The target is a TusA family sulfurtransferase from Pseudomonadota, or possibly one domain of it. The site is a helix with its neighboring loops and strand, where exposed hydrophobic side chains lie among acidic ones.

Target sequence: MEQHDPPGQVLDCSGSVCPEPVLQTRRAVAGMSPGDILEVWATDPLAELDLAVYCEHAGHELLLAETVDGTVHVRIRVSPGRQPGAG

Starting binder sequence: MSAKLRRRIEKFLRIIEGMSVEEQASGYIRMFKLLEAKRREVPPGLFRRLRAINRRIMRYAPYAASSKVAKRALRRLNREFKRILLRLLQ

Computed backbone of the complex, before any changes:
Amino acid sequence: MEQHDPPGQVLDCSGSVCPEPVLQTRRAVAGMSPGDILEVWATDPLAELDLAVYCEHAGHELLLAETVDGTVHVRIRVSPGRQPGAG
Amino acid sequence: MSAKLRRRIEKFLRIIEGMSVEEQASGYIRMFKLLEAKRREVPPGLFRRLRAINRRIMRYAPYAASSKVAKRALRRLNREFKRILLRLLQ
């Protein structure tokens, strides 16, 4: 929870196209705990946009996105997407 | 409009500037999904205009590779979408 860096998990989606980065992110988040940081790497220059939509709908926080040498690096803080008893 | 959404729109516009007409159209469709998720930050009149433009982009985009008429229409729609995004940034 306090581990902003080092990240809890890195997901490499290089070479994937929409919607694959979002689908892989959803799967990764399902195995993580609130407060965990997921870092997603993507080569689709608009992957940040898709991930922002996902985070908005799922209730997660998109902390930052930057492009390094043609790869987009997005960091997401997993939030409690559901409250106790919301199931 | 939040500073975060503003920066994301600005970054998006820079990214797509060098893209083809078809790639830009795909980008605007994806941008519209973001604006839809954040519709409370978008003036209702501008949102309705963006929605209408998005529907037309989606209609013409499949034909842009094989129809010069469709590609020209798509180029105009991309420009309209951009113009409204710039208004949102003001």
């Amino acid at each position: 929870m306090e581990q902003h860096d080092p990240p809890g998990q890195v997901l490499d989606c290089s070479g994937s196209v929409c919607p694959e980065p979002v689908l892989q992110t959803r799967r990764a988040v399902a195995g993580m705990s609130p407060g965990d940081i997921l870092e997603v790497w993507a080569t689709d220059p608009l992957a940040e946009l898709d991930l922002a939509v996902y985070c908005e709908h799922a209730g997660h926080e998109l902390l930052l996105a930057e492009t390094v040498d043609g790869t987009v690096h997005v960091r997401i803080r997993v939030s409690p997407g559901r409250q106790p008893g919301a199931g | 409009m939040s500073a975060k959404l503003r920066r994301r729109i600005e970054k998006f516009l820079r990214i797509i500037e060098g893209m083809s007409v078809e790639e830009q159209a795909s980008g605007y469709i994806r941008m519209f999904k973001l604006l839809e998720a954040k519709r409370r930050e978008v003036p209702p009149g501008l949102f309705r205009r963006l929605r209408a433009i998005n529907r037309r982009i989606m209609r013409y985009a499949p034909y842009a590779a094989s129809s010069k008429v469709a590609k020209r229409a798509l180029r105009r729609l991309n420009r309209e979408f951009k113009r409204i995004l710039l208004r949102l940034l003001q």

All structures and binding effects described here were computed, and none was measured.

In the starting model, the binder's first two helices covered the target's hydrophobic Pro45, Leu46, Leu49, Ala52 and Val53. Around this patch, binder lysines and arginines paired with the target's Asp44, Glu48, Asp50 and Glu56. Each round made several swaps in the best design so far and was compared with it.

## Round 1

Swapping Lys4 to Glu, Lys11 to Arg and Ile16 to Thr was predicted to impair binding. In the first helix, Lys4 had grazed target Leu62, Lys11 had bound target Glu48 and the backbone of Ala65, and Ile16 had rested on target Leu46. The variant could not be placed reliably. Added negative charge and reduced hydrophobic cover may both have suited this site poorly.

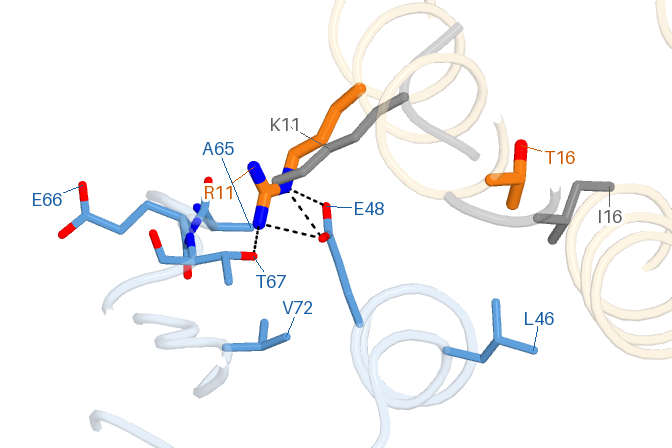
Lys11 to Arg and Ile16 to Thr near target Leu46, Glu48 and Ala65, with old side chains gray, new ones orange and target residues blue. Throughout, dashed lines are the polar contacts of just the one model drawn; the text follows the consensus of the predictions, so the two can differ.

## Round 2

Met31 to Tyr and Lys38 to Tyr had a strongly negative predicted effect. From the second helix, Met31 had lain against target Leu49 and Lys38 had formed a salt bridge with target Glu56. No dependable complex emerged, though a rigid, bulky ring might fit badly where flexible methionine had sat.

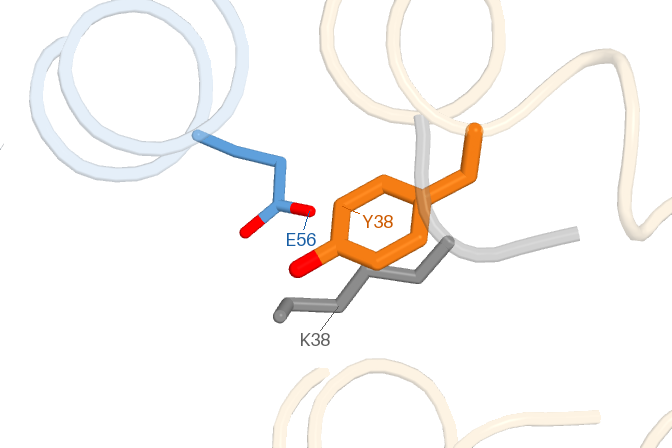
Lys38 to Tyr beside target Glu56.

## Round 3

With Lys4 to Met, Lys11 to Met and Lys38 to Arg, the modelled interaction got weaker. Arginine could in principle still pair with target Glu56, but methionine cannot replace Lys11's salt bridge to target Glu48. That loss was a plausible cause, although the binding geometry was uncertain.

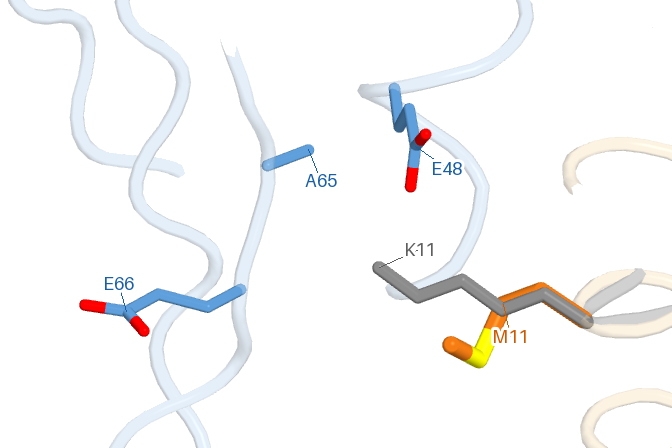
Lys11 to Met, overlaid on the earlier pose, near target Glu48, Ala65 and Glu66.

## Round 4

Arg8 to Lys, Ile16 to Phe and Lys33 to Glu were together predicted to impair binding. Arg8 had contacted target Glu48 and Ala52, while Lys33 had only brushed target Val53. The new contacts were unresolved. Phenylalanine may have crowded target Leu46, or glutamate may have been repelled by the acidic surface.

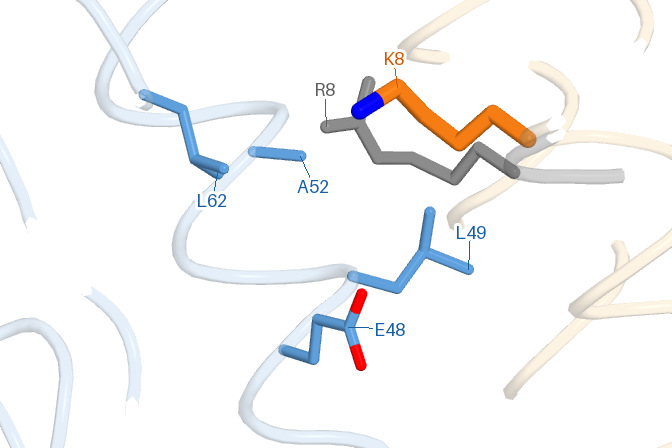
Arg8 to Lys among target Glu48, Leu49, Ala52 and Leu62.

## Round 5

The modelled interaction became much weaker after Lys11 to Asn and Phe12 to Asp. Phe12 had covered target Leu46 and Leu49, where burying an aspartate's charge would probably be costly. Asparagine also gave up the charge that had paired with target Glu48. No trustworthy arrangement was found.

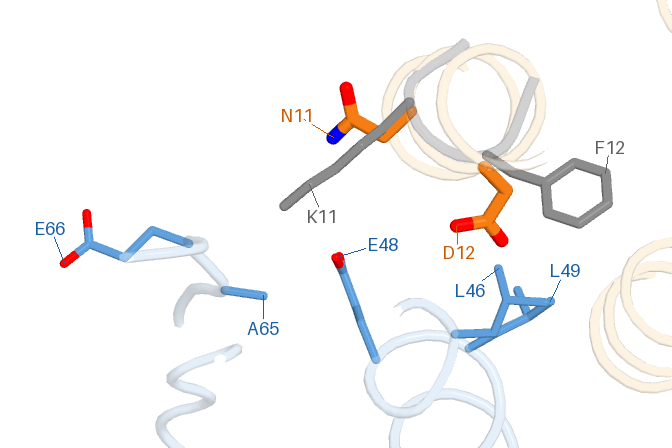
Lys11 to Asn and Phe12 to Asp, overlaid on the earlier pose, near target Leu46, Glu48 and Leu49.

## Round 6

The predicted effect of Phe12 to Pro, Ile15 to Thr and Leu34 to Glu was negative. Ile15 had leaned on target Leu46, and Leu34 on target Leu49, Ala52 and Val53. The variant's position was unsettled, but proline could distort the first helix, and glutamate would bring charge onto the hydrophobic patch.

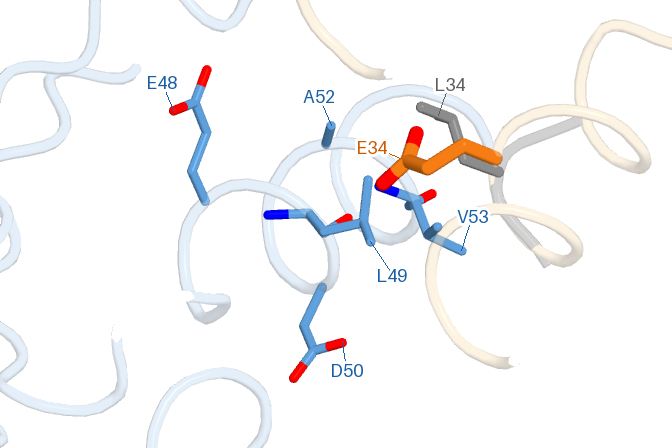
Leu34 to Glu, overlaid on the earlier pose, facing target Leu49, Ala52 and Val53.

## Round 7

Arg14 to Gly and Met19 to Phe weakened the modelled interaction, leaving no convincing pose. Arg14 had made no stable target contact, but glycine tends to loosen helices. Met19, in the loop after the first helix, had lain on target Pro45, where a stiff ring may have fitted less well.

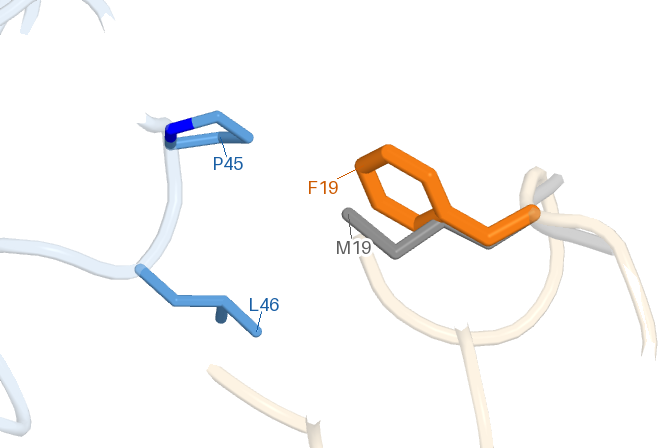
Met19 to Phe, overlaid on the earlier pose, beside target Pro45 and Leu46.

## Round 8

Phe12 to Trp, Ile15 to Val and Arg30 to Ile were predicted to impair binding severely. Arg30, in the second helix, had formed salt bridges with target Asp44 and Asp50 while lying against Leu46. Isoleucine cannot pair with acids, a likely liability. Without a reliable structure, the altered bulk at binder positions 12 and 15 remained equally suspect.

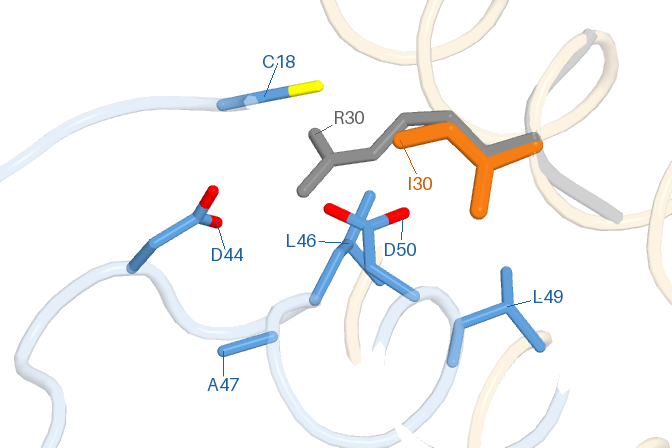
Arg30 to Ile, overlaid on the earlier pose, near target Asp44, Leu46 and Asp50.

## Round 9

For Glu17 to Asp and Gly45 to Asp, the predicted effect was negative. Neither binder residue, in the first and third helices respectively, had touched the target consistently. The variant had no well-defined placement, and the contacts did not explain the result.

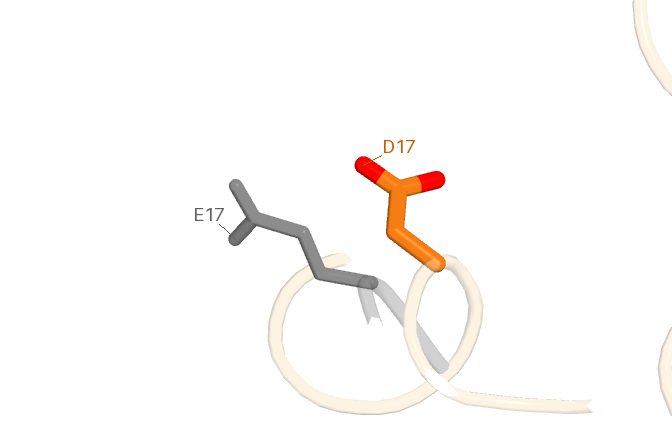
Glu17 to Asp, with no target residue close enough to be drawn.

## Round 10

Combining Arg8 to Tyr, Arg30 to Ile and Leu34 to Trp made the modelled interaction weaker. The swaps removed charges that had paired with target Glu48, Asp44 and Asp50, and put a very large ring where leucine had met target Leu49, Ala52 and Val53. The complex was too uncertain to show which mattered.

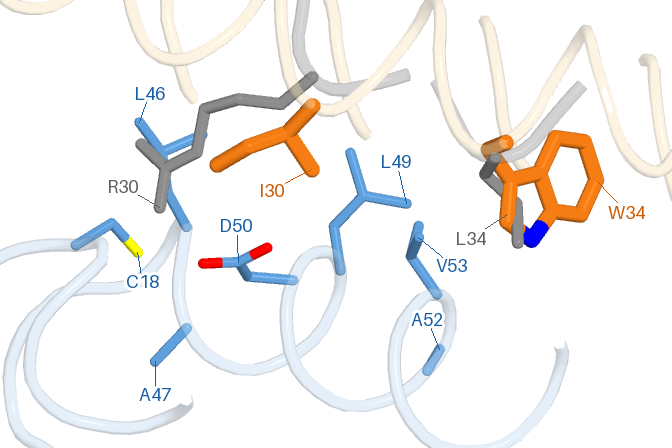
Arg30 to Ile and Leu34 to Trp near target Leu46, Leu49, Asp50 and Val53.

## Round 11

Phe12 to Leu and Ile15 to Val had a large negative effect on predicted binding. Both side chains stayed hydrophobic but shrank, at positions that had shared target Leu46. Exact shape may therefore have mattered, although no credible pose was available to check this.

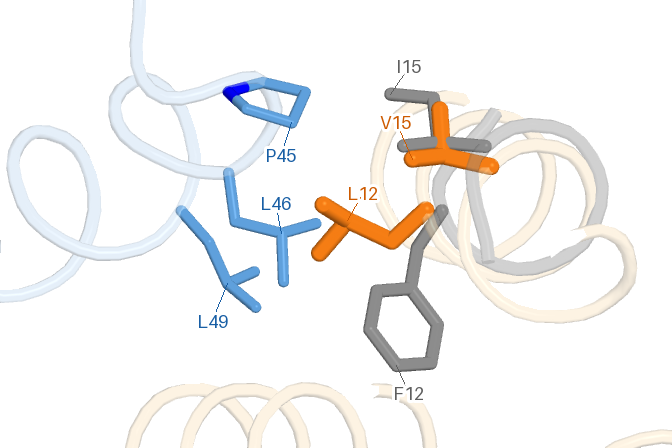
Phe12 to Leu and Ile15 to Val, overlaid on the earlier pose, near target Pro45, Leu46 and Leu49.

## Round 12

The modelled interaction weakened sharply with Arg30 to Asn, Met31 to Ile and Lys33 to Glu. Short, neutral asparagine could not reproduce the salt bridges to target Asp44 and Asp50, and branched isoleucine might sit differently on target Leu49. These remained inferences, since the variant was not reliably positioned.

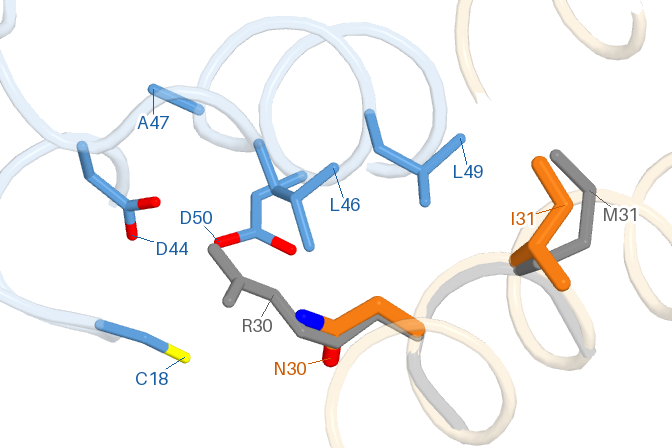
Arg30 to Asn and Met31 to Ile, overlaid on the earlier pose, near target Asp44, Leu49 and Asp50.

## Round 13

Lys4 to Tyr, Met31 to Leu and Leu34 to Met were predicted to impair binding greatly. Met31 and Leu34 had both touched target Leu49, and exchanging them preserved the overall chemistry while moving the branched side chain. The fit may have suffered, but the structure was doubtful and the tyrosine could also have contributed.

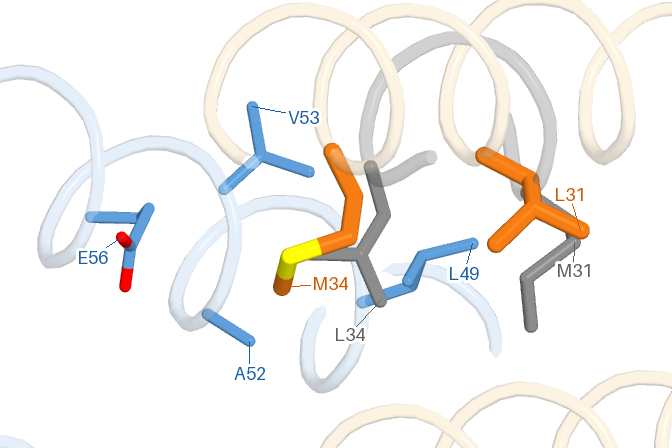
Leu34 to Met and Met31 to Leu near target Leu49, Ala52 and Val53.

## Round 14

A strongly negative predicted effect followed Phe12 to Leu, Ile15 to Tyr and Lys33 to Ser. Tyrosine may have been too large for Ile15's place on target Leu46, and serine supports helices poorly. As with the earlier variant carrying Leu12, the binder found no clear position.

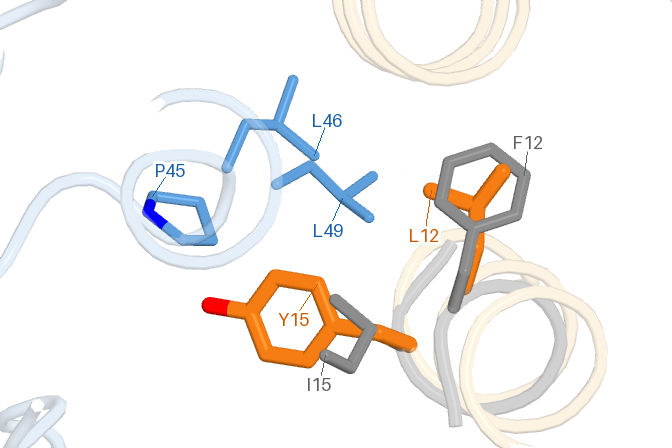
Ile15 to Tyr and Phe12 to Leu near target Pro45, Leu46 and Leu49.

## Round 15

With Arg30 to Glu and Lys38 to His, the modelled interaction got far weaker. Glutamate would be expected to repel target Asp44 and Asp50, Arg30's former partners, while mostly neutral histidine would offer target Glu56 little charge. The complex was again unresolved, and the starting binder remained the best design so far.

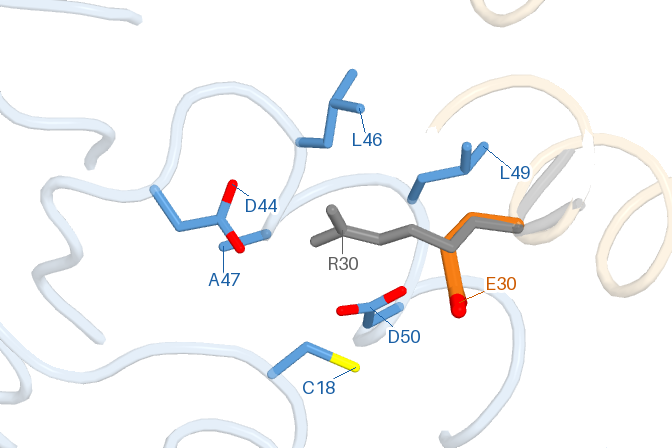
Arg30 to Glu, overlaid on the earlier pose, near target Asp44, Leu46 and Asp50.

## Round 16

Arg8 to Leu, Lys33 to Ala and Lys82 to Glu were predicted to improve binding greatly. Leu8 gave up the salt bridge to target Glu48 and the contact with Ala52, but lay against Glu48. Ala33 still only skimmed target Val53, and position 82, in the fourth helix, stayed out of steady contact. Leucine may have suited the edge of the hydrophobic patch, and alanine favors helices, but no swap was isolated. All three were carried forward.

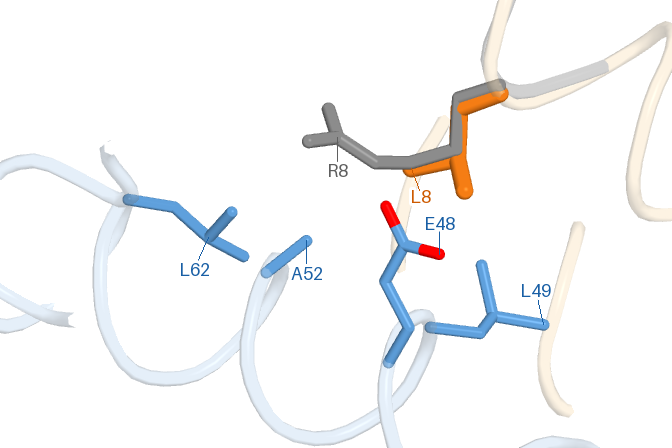
Arg8 to Leu among target Glu48, Leu49, Ala52 and Leu62.

## Round 17

Phe12 to Thr and Arg56 to Glu had a positive predicted effect. Where phenylalanine had pressed on target Leu46 and Leu49, threonine made only glancing contact. Binder position 56, in the third helix, had no lasting target contact before or after. The contacts did not explain the gain, but the ring at position 12 was evidently dispensable in this design. Both swaps were kept.

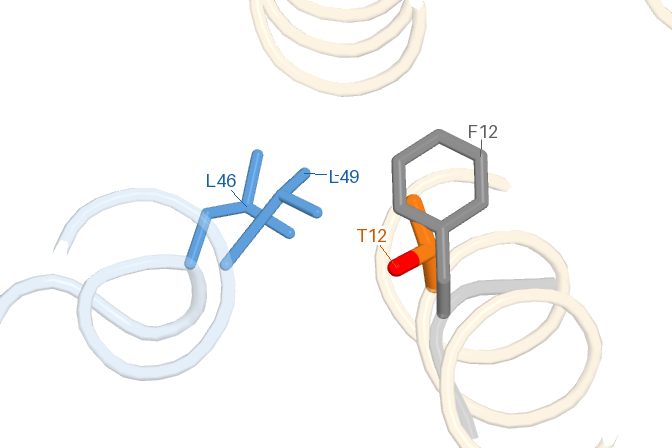
Phe12 to Thr beside target Leu46 and Leu49.

## Round 18

Lys4 to Val, Ile16 to Lys and Arg30 to Leu were predicted to impair binding. Val4 lacked the hydrogen bond that Lys4 was by then making to the backbone of target Leu62, and Lys16 left target Leu46. Leu30 touched target Leu46, Leu49 and Asp50, but the salt bridges to Asp44 and Asp50 were gone.

Elsewhere, binder Met19 gained contact with target Leu46 while Ile15 lost it, and binder Leu8 parted from target Leu49. The lost polar bonds and hydrophobic cover probably outweighed the new contacts. The round 17 design was retained.

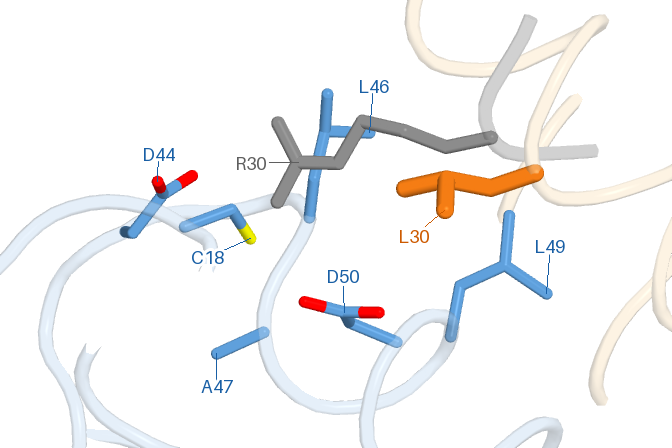
Arg30 to Leu near target Asp44, Leu46, Leu49 and Asp50.

## Round 19

After Leu5 to His, Leu34 to Phe and Lys38 to Ile, the modelled interaction got stronger. His5, in the first helix, formed a hydrogen bond to target Glu56, whereas leucine had made no regular contact. Phe34 kept target Leu49, Ala52 and Val53 as partners, perhaps covering them more fully. Ile38 still lay against target Glu56 without the salt bridge, a loss that His5 may have offset.

Binder Met19 also reached target Leu46, while binder Ile15 lost touch with target Pro45. The three swaps were kept, their separate contributions unknown.

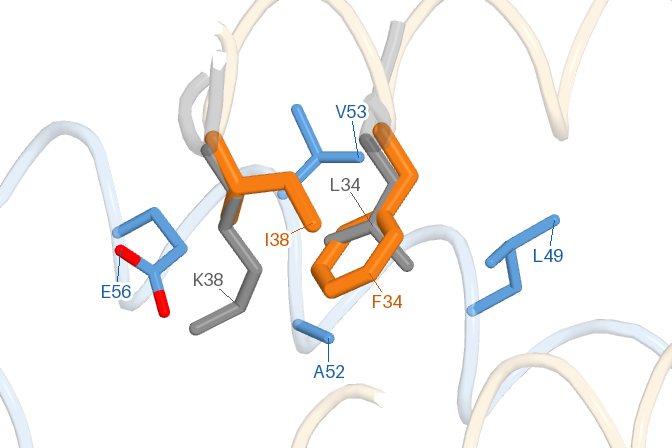
Leu34 to Phe and Lys38 to Ile near target Leu49, Ala52, Val53 and Glu56.

## The final design and the target's preferences

The round 19 design was the best overall, with a confidently modelled interface and much better predicted binding than the start. It combined the swaps of rounds 16, 17 and 19.

Final binder sequence: MSAKHRRLIEKTLRIIEGMSVEEQASGYIRMFAFLEAIRREVPPGLFRRLRAINREIMRYAPYAASSKVAKRALRRLNREFERILLRLLQ

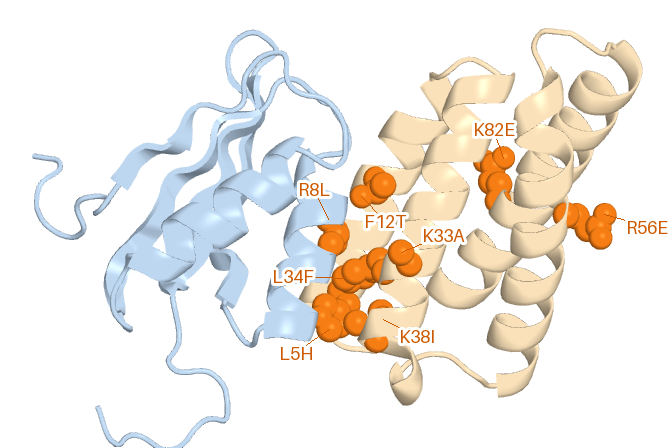
The whole final complex, with the target pale blue, the binder pale orange and side chains that differ from the start as orange spheres.

The predictions favored well-fitted, mostly hydrophobic cover for the center of the site. Binder Ile15, Ile16 and Met19 met target Leu46, with Met19 also on Pro45. Binder Leu8, the small Thr12, Met31 and Phe34 surrounded target Leu49, and Phe34 extended over Ala52 and Val53.

At the acidic rim, they favored long, positive side chains at binder positions 30 and 11. Arg30 paired with target Asp44 and Asp50 while touching Cys18 and Leu46, and Lys11 paired with target Glu48. Hydrogen bonds ran from binder Lys4 to the backbone of target Leu62 and from binder His5 to target Glu56, which also lay against binder Ala37 and Ile38. The original salt bridges from binder positions 8 and 38 were dispensable.

Because swaps always came in groups, the cautions apply to combinations. The predictions disfavored every variant that replaced binder Lys4, Lys11, Ile15, Ile16, Met19, Arg30 or Met31, even conservatively. They also argued against acidic side chains facing the hydrophobic patch or the target's aspartates, and against proline or glycine within the first helix.